Side-chain swaps in a minibinder against CsoR

The starting design was an 82-residue minibinder that laid its second and third helices against the bacterial copper-sensing transcriptional repressor CsoR.

Target sequence: MNSLCELDKKELTNRLKRIEGQVRGIQRMIDEEKYCVDILNQINAIQGGLKKVSLKIFDKHVHGCVQRAVKNEQGDEIIDELMNVVEKFTK

Starting binder: SEEVEEKIEELDEALEEAEEVAEESGGSGFSDEEKEEALRTARSLGRIAKIVARKYGKKKALKFVDVALEFAEYIMELFSNQ

Predicted starting complex, target first:
């Protein structure tokens, strides 16, 4: 595993650990019958954090595909993979 | 082909717009580095679209450019929303 992958892995894992804590916080807010708008705001914050994680993973994957496309003559398969990944990500 | 070239110009314009949105969206919750990484991805898709147009024919090129446009629009919306 190269050092760039390990660095991204630690950052992503730390972000996900924070999100896990936020989800547990929502569970407590529900049990304590907190104001629903405060709960919804917390959910929106979690959604934002997950969008950042998702985009980071997507960007890394596309970067790898582009590098392979530039360095190697792999034709249709790389192009088809890129189209499929982008279409699924942007829905 | 002329249709492919027009779509590639549309993509180039969308990429320029995405850069402007990124500069103007200081409140988006994304860091400058996160925005630049997404813009770099969009520019790379644009570069690949030009390769597809040259090597793989009109039908695949048009489909790829549409997909690249979808991503450019997606990140503009992402940067604009908080």
């Amino acid at each position: 595993m190269n050092s760039l992958c390990e660095l991204d892995k630690k950052e992503l894992t730390n972000r996900l650990k924070r999100i896990e804590g936020q989800v547990r916080g929502i569970q407590r807010m529900i049990d304590e019958e907190k104001y629903c708008v405060d709960i919804l705001n917390q959910i929106n914050a979690i959604q934002g954090g997950l969008k950042k994680v998702s985009l980071k993973i997507f960007d890394k994957h596309v970067h790898g595909c582009v590098q392979r496309a530039v360095k190697n003559e792999q034709g249709d398969e790389i192009i088809d993979e890129l189209m499929n990944v982008v279409e699924k990500f942007t829905k | 082909s002329e249709e492919v070239e027009e779509k590639i110009e549309e993509l180039d314009e969308a990429l320029e717009e995405a850069e402007e949105v990124a500069e103007e969206s200081g409140g988006s919750g994304f860091s400058d580095e996160e925005k630049e990484e997404a813009l770099r991805t969009a520019r790379s898709l644009g570069r690949i679209a030009k390769i597809v147009a040259r090597k793989y024919g009109k039908k695949k090129a048009l489909k790829f450019v549409d997909v690249a446009l979808e991503f450019a629009e997606y990140i503009m919306e992402l940067f604009s929303n908080q």

Binder helix 2 set T41, L45, I48 and V52 along target F58, V62, V66 and I79. From helix 3, F64, V67, F71 and Y74 covered a largely nonpolar surface including target M83, V86 and F89. Salt bridges joined binder E37 to target K56, and binder K60 to target D76 and D80. All structures and outcomes here were computed, and none was confirmed by experiment. Each mutant was made from the incumbent, the best design up to that point.

Mutant 1. Computed against the incumbent, G to S at position 29 was flat for binding. This loop residue hydrogen-bonded to target K52 through backbone, and serine kept the bond. G29 stayed.

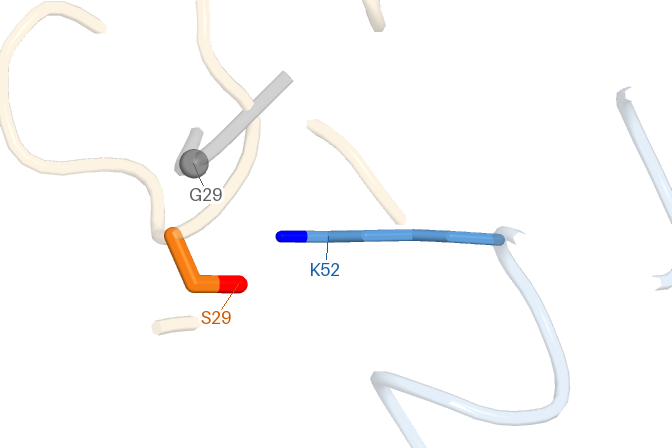
G to S at position 29 beside target K52, with the old side chain gray, the new one orange and the target blue. The close-ups each come from a single predicted structure, whose polar contacts are dashed; the discussion ignores those that don't recur across predictions.

Mutant 2. The mutant with G to Q at position 29 was predicted to bind about equally well. The backbone bond to target K52 survived again, suggesting that the side chain mattered little. The swap was not kept.

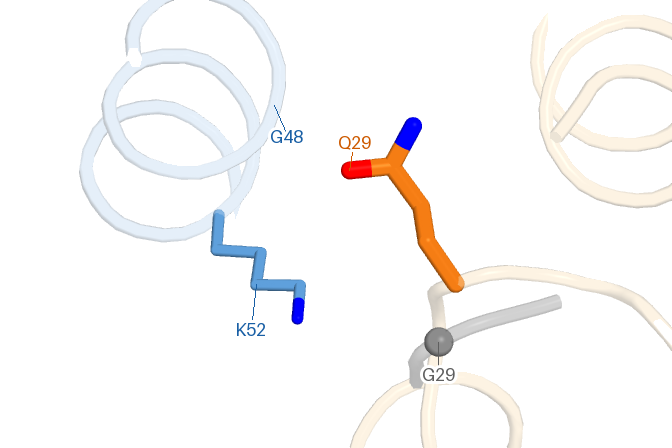
G to Q at position 29, with target G48 and K52.

Mutant 3. With L to V at position 45 installed, the design was expected to be a far inferior binder. Leucine had rested on target V62, whereas the mutant could not be placed reliably. Valine, shorter and less suited to helices, may have left the interface underfilled. L45 stayed.

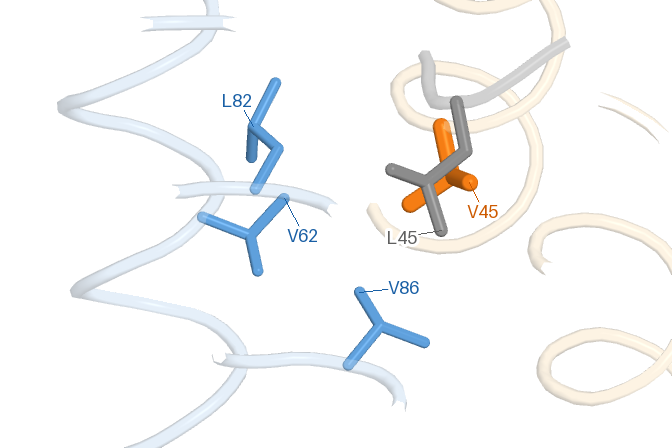
L to V at position 45, overlaid on the incumbent's pose, with target V62, L82 and V86.

Mutant 4. With E to D at position 37 applied, predicted binding was enhanced. Aspartate kept the salt bridge to target K56 and also pressed against that lysine, though it lay near the like charge of target D59. Binder A38 and I48 gained contact with target L55 and C65, respectively, while binder T41 lost its hydrogen bond to target D59 and binder E33 approached target E11. The shorter acid perhaps allowed a closer fit that outweighed these costs. This mutant became the incumbent.

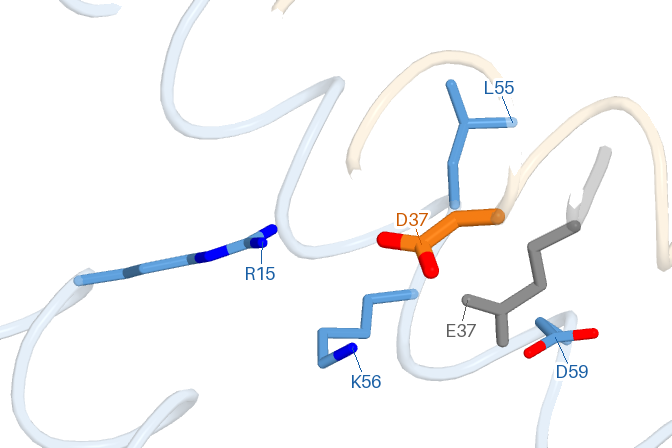
E to D at position 37, with target R15, L55, K56 and D59.

Mutant 5. Against the new incumbent, G to S at position 29 was computed to be neutral. The backbone bond to target K52 persisted, and target L55 merely traded binder A38 for binder F30 as a neighbor. Glycine was retained.

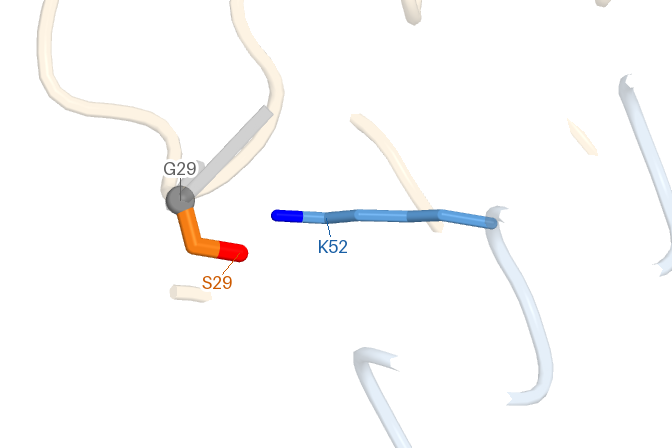
G to S at position 29, with target K52.

Mutant 6. The mutant carrying E to D at position 34 bound about equally in the prediction. The acid still lay against target K52, but its salt bridge moved from that lysine to target R15, apparently an even exchange. E34 stayed.

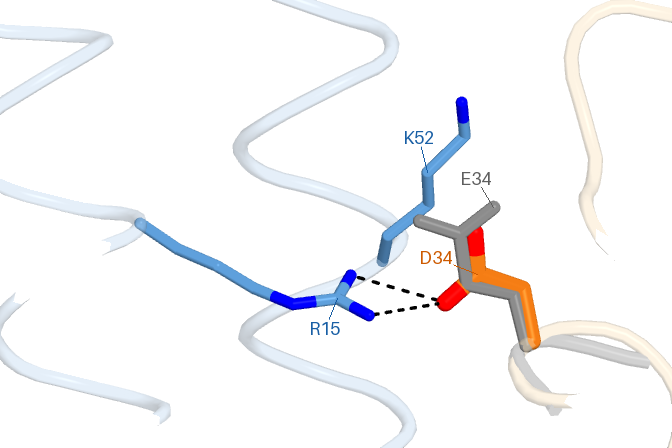
E to D at position 34, with target R15 and K52.

Mutant 7. With Y to E at position 74 in place, the design was modelled as an equivalent binder. Glutamate preserved the contacts with target F89 and T90 and added a salt bridge to target K51. The cost of drawing charges out of water may have cancelled that gain. The incumbent stood.

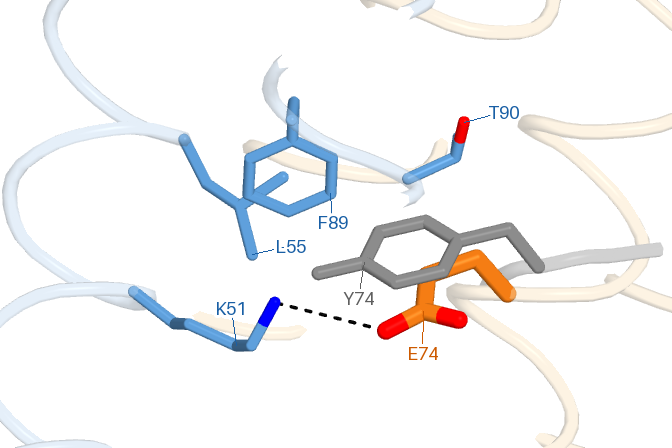
Y to E at position 74, with target K51, L55, F89 and T90.

Mutant 8. With L to V at position 45 applied to this incumbent, predicted binding was greatly reduced. Leucine had by now settled against target L82 and V86, and valine again gave no dependable binding arrangement. Hydrophobicity without leucine's reach seemed insufficient, and L45 remained.

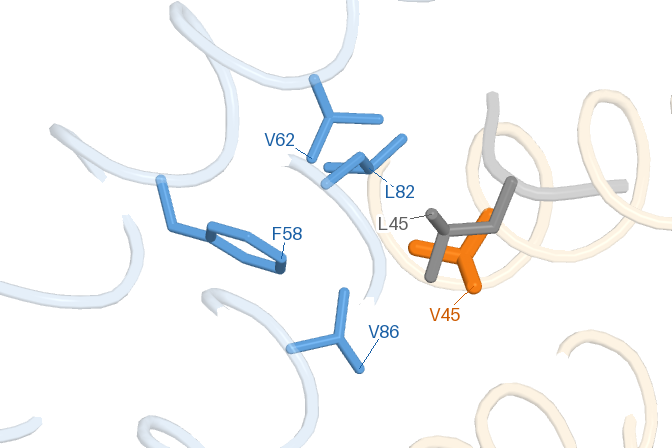
L to V at position 45, with target F58, V62, L82 and V86.

Mutant 9. The computed effect of E to K at position 70 was flat. Either residue only grazed target T90, which may explain why reversing the charge mattered so little. The swap was dropped.

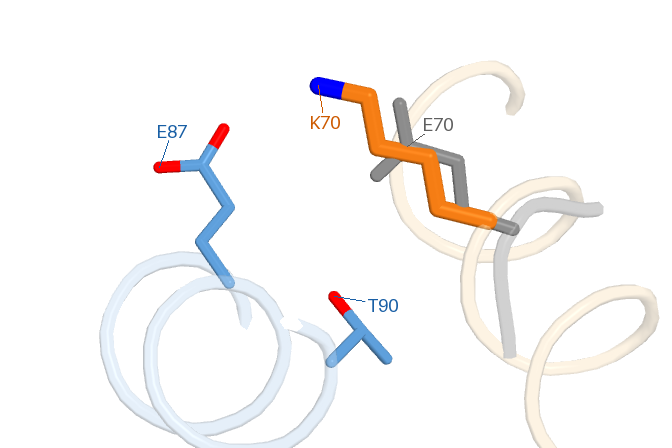
E to K at position 70, with target E87 and T90.

Mutant 10. The mutant combining E to D at position 70 with F to W at position 71 was predicted to bind better. D70 lay more fully against target T90 and formed a salt bridge with target K91. W71 kept phenylalanine's contacts with target L55, F58 and V86, and its larger ring reached F89 too. Either swap could have supplied the gain, and both passed into the new incumbent.

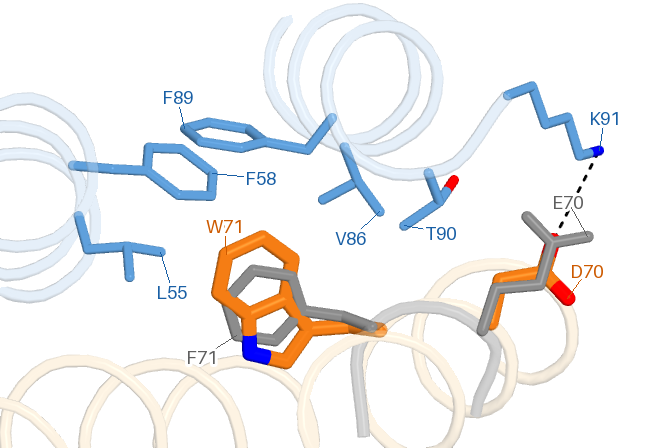
E to D at position 70 and F to W at position 71, with target L55, F58, V86, F89, T90 and K91.

Mutant 11. With F to Y at position 30 and Y to F at position 74 installed, the design was expected to be an equivalent binder. Y30 added target L55 to the existing K52 contact, and F74 covered target F89 and T90 as tyrosine had. Gains and losses elsewhere appeared to balance. Neither swap was kept.

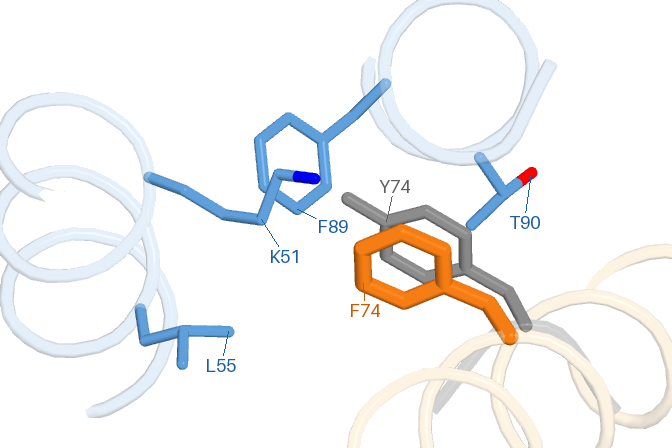
Y to F at position 74, with target K51, L55, F89 and T90.

Mutant 12. With E to D at position 34 and K to G at position 60 applied, modelled binding fell sharply. D34 kept a salt bridge to target R15 but lost the one to K52. Glycine gave up the lysine's bridges to target D76 and D80 and its contact with I79, and may have loosened helix 3. Because D34 alone had been neutral in an earlier incumbent, G60 was the likelier cause. Both were discarded.

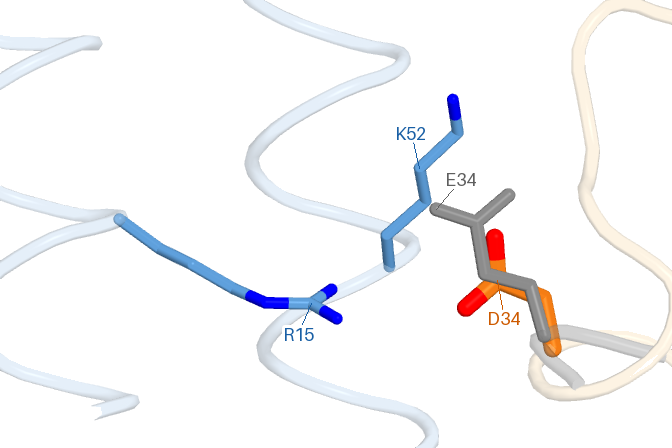
E to D at position 34, with target R15 and K52.

Mutant 13. Computed against the incumbent, V to L at position 67 was negative for binding. Leucine still met target M83 but exchanged nonpolar V86 for charged E87, and binder I48 parted from target C65. Nonpolar packing may have suffered in this particular design. V67 stayed.

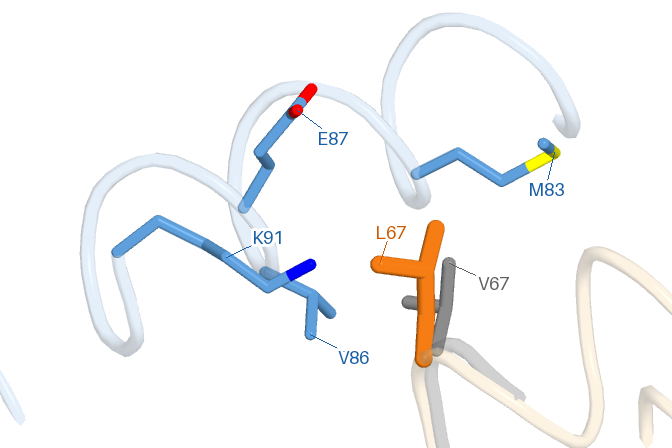
V to L at position 67, with target M83, V86, E87 and K91.

Mutant 14. The mutant with S to N at position 44 bound better, according to the prediction. Serine had touched target V62, whereas the longer asparagine met V66. Binder L45 moved from target V86 back to V62, and binder I51 and Y56 lost contact with target V70 and G75, respectively. Helix 2 may have seated more comfortably, though the contacts gave no clear explanation. This became the incumbent.

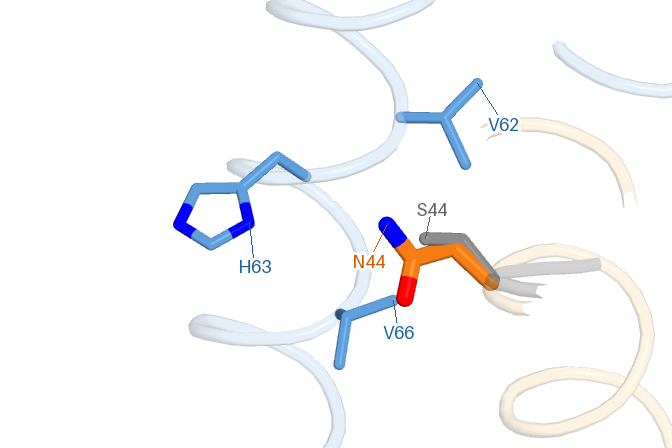
S to N at position 44, with target V62, H63 and V66.

Mutant 15. With V to L at position 67 installed in the new incumbent, the predicted result was an equivalent binder. Leucine again exchanged target V86 for E87, but this time binder L45 picked up V86, possibly compensating. At target K51, a hydrogen bond from binder Y74 replaced contact with binder L78. The swap's cost seemed to depend on its surroundings, and it was not adopted.

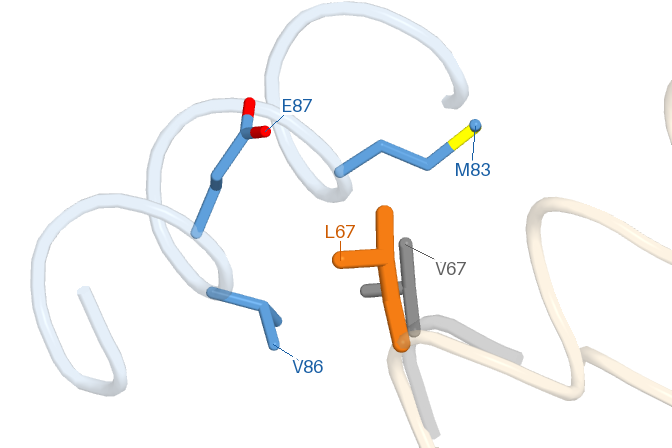
V to L at position 67, with target M83, V86 and E87.

Mutant 16. With T to K at position 41 applied, expected binding was severely reduced. Threonine had nestled against target F58, and the mutant had no trustworthy placement on the target. A long, charged side chain probably could not fit this nonpolar spot, even with target D59 nearby. T41 remained.

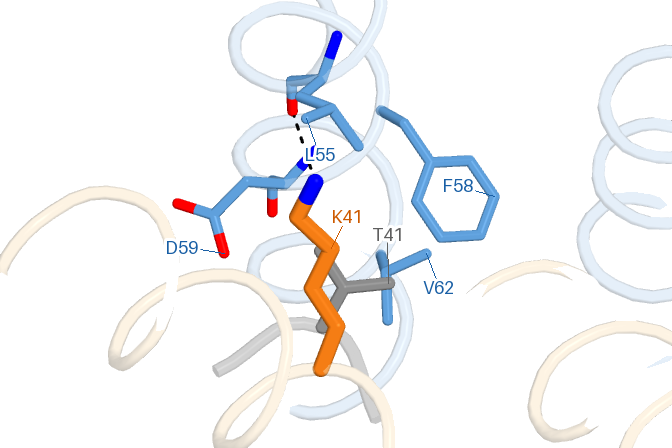
T to K at position 41, with target L55, F58, D59 and V62.

Mutant 17. Compared with the incumbent, K to L at position 55 left computed binding level. Lysine's hydrogen bond to target N72 vanished, and leucine only brushed target A69. Binder Y56 took over the bond to N72 and binder I51 regained target V70, perhaps making up the difference. K55 stayed.

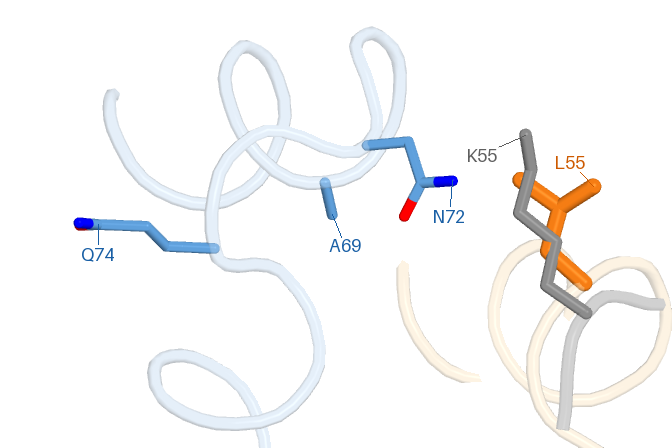
K to L at position 55, with target A69, N72 and Q74.

Mutant 18. The mutant joining D to N at position 37 with W to D at position 71 was predicted to bind far worse. Neutral N37 lost the salt bridge to target K56, D71 scarcely reached target F58, V86 and F89, and the binder shifted. Both the broken ion pair and a charge facing the nonpolar patch were plausible causes, and their shares could not be separated. Neither swap was kept.

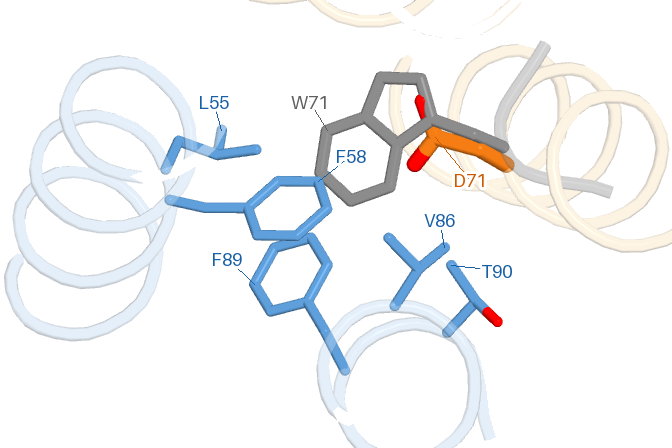
W to D at position 71, with target L55, F58, V86, F89 and T90.

The best design was mutant 14, predicted to bind far better than the start, with a confidently modelled interface. It carried E to D at position 37, S to N at position 44, E to D at position 70 and F to W at position 71.

Final binder: SEEVEEKIEELDEALEEAEEVAEESGGSGFSDEEKEDALRTARNLGRIAKIVARKYGKKKALKFVDVALDWAEYIMELFSNQ

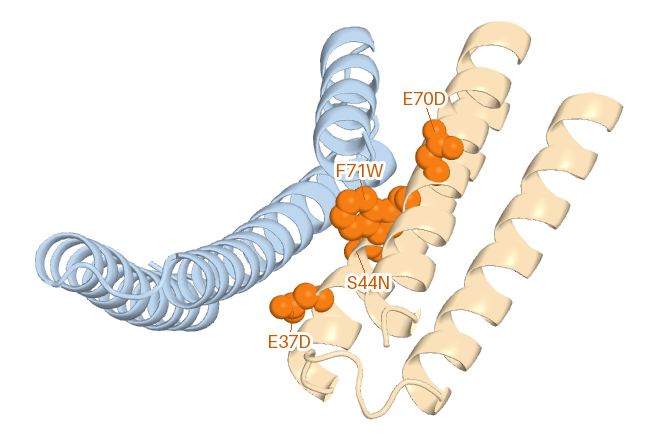
The final complex, with the target pale blue, the binder pale orange and the side chains that differ from the start as orange spheres.

The predictions favored a closely fitted nonpolar center. On helix 2, this meant compact T41 against target F58 and the reach of L45 toward target V62, with N44 and I48 at target V66. On helix 3, F64 and V67 covered target I79, L82, M83 and V86, while a large aromatic at binder position 71 spanned target L55, F58, V86 and F89, although tryptophan's advantage was seen only alongside D70.

Around that center, the predictions favored complementary charges: a short acid at binder position 37 for target K56 and, probably, lysine at position 60 for target D76 and D80. Binder positions 29, 30, 34, 55 and 74 tolerated change without benefit. The swaps to avoid were valine at 45, lysine at 41 and, on the evidence of paired swaps, glycine at 60 and a neutral 37 combined with an acidic 71. Leucine at 67 was at best neutral for predicted binding.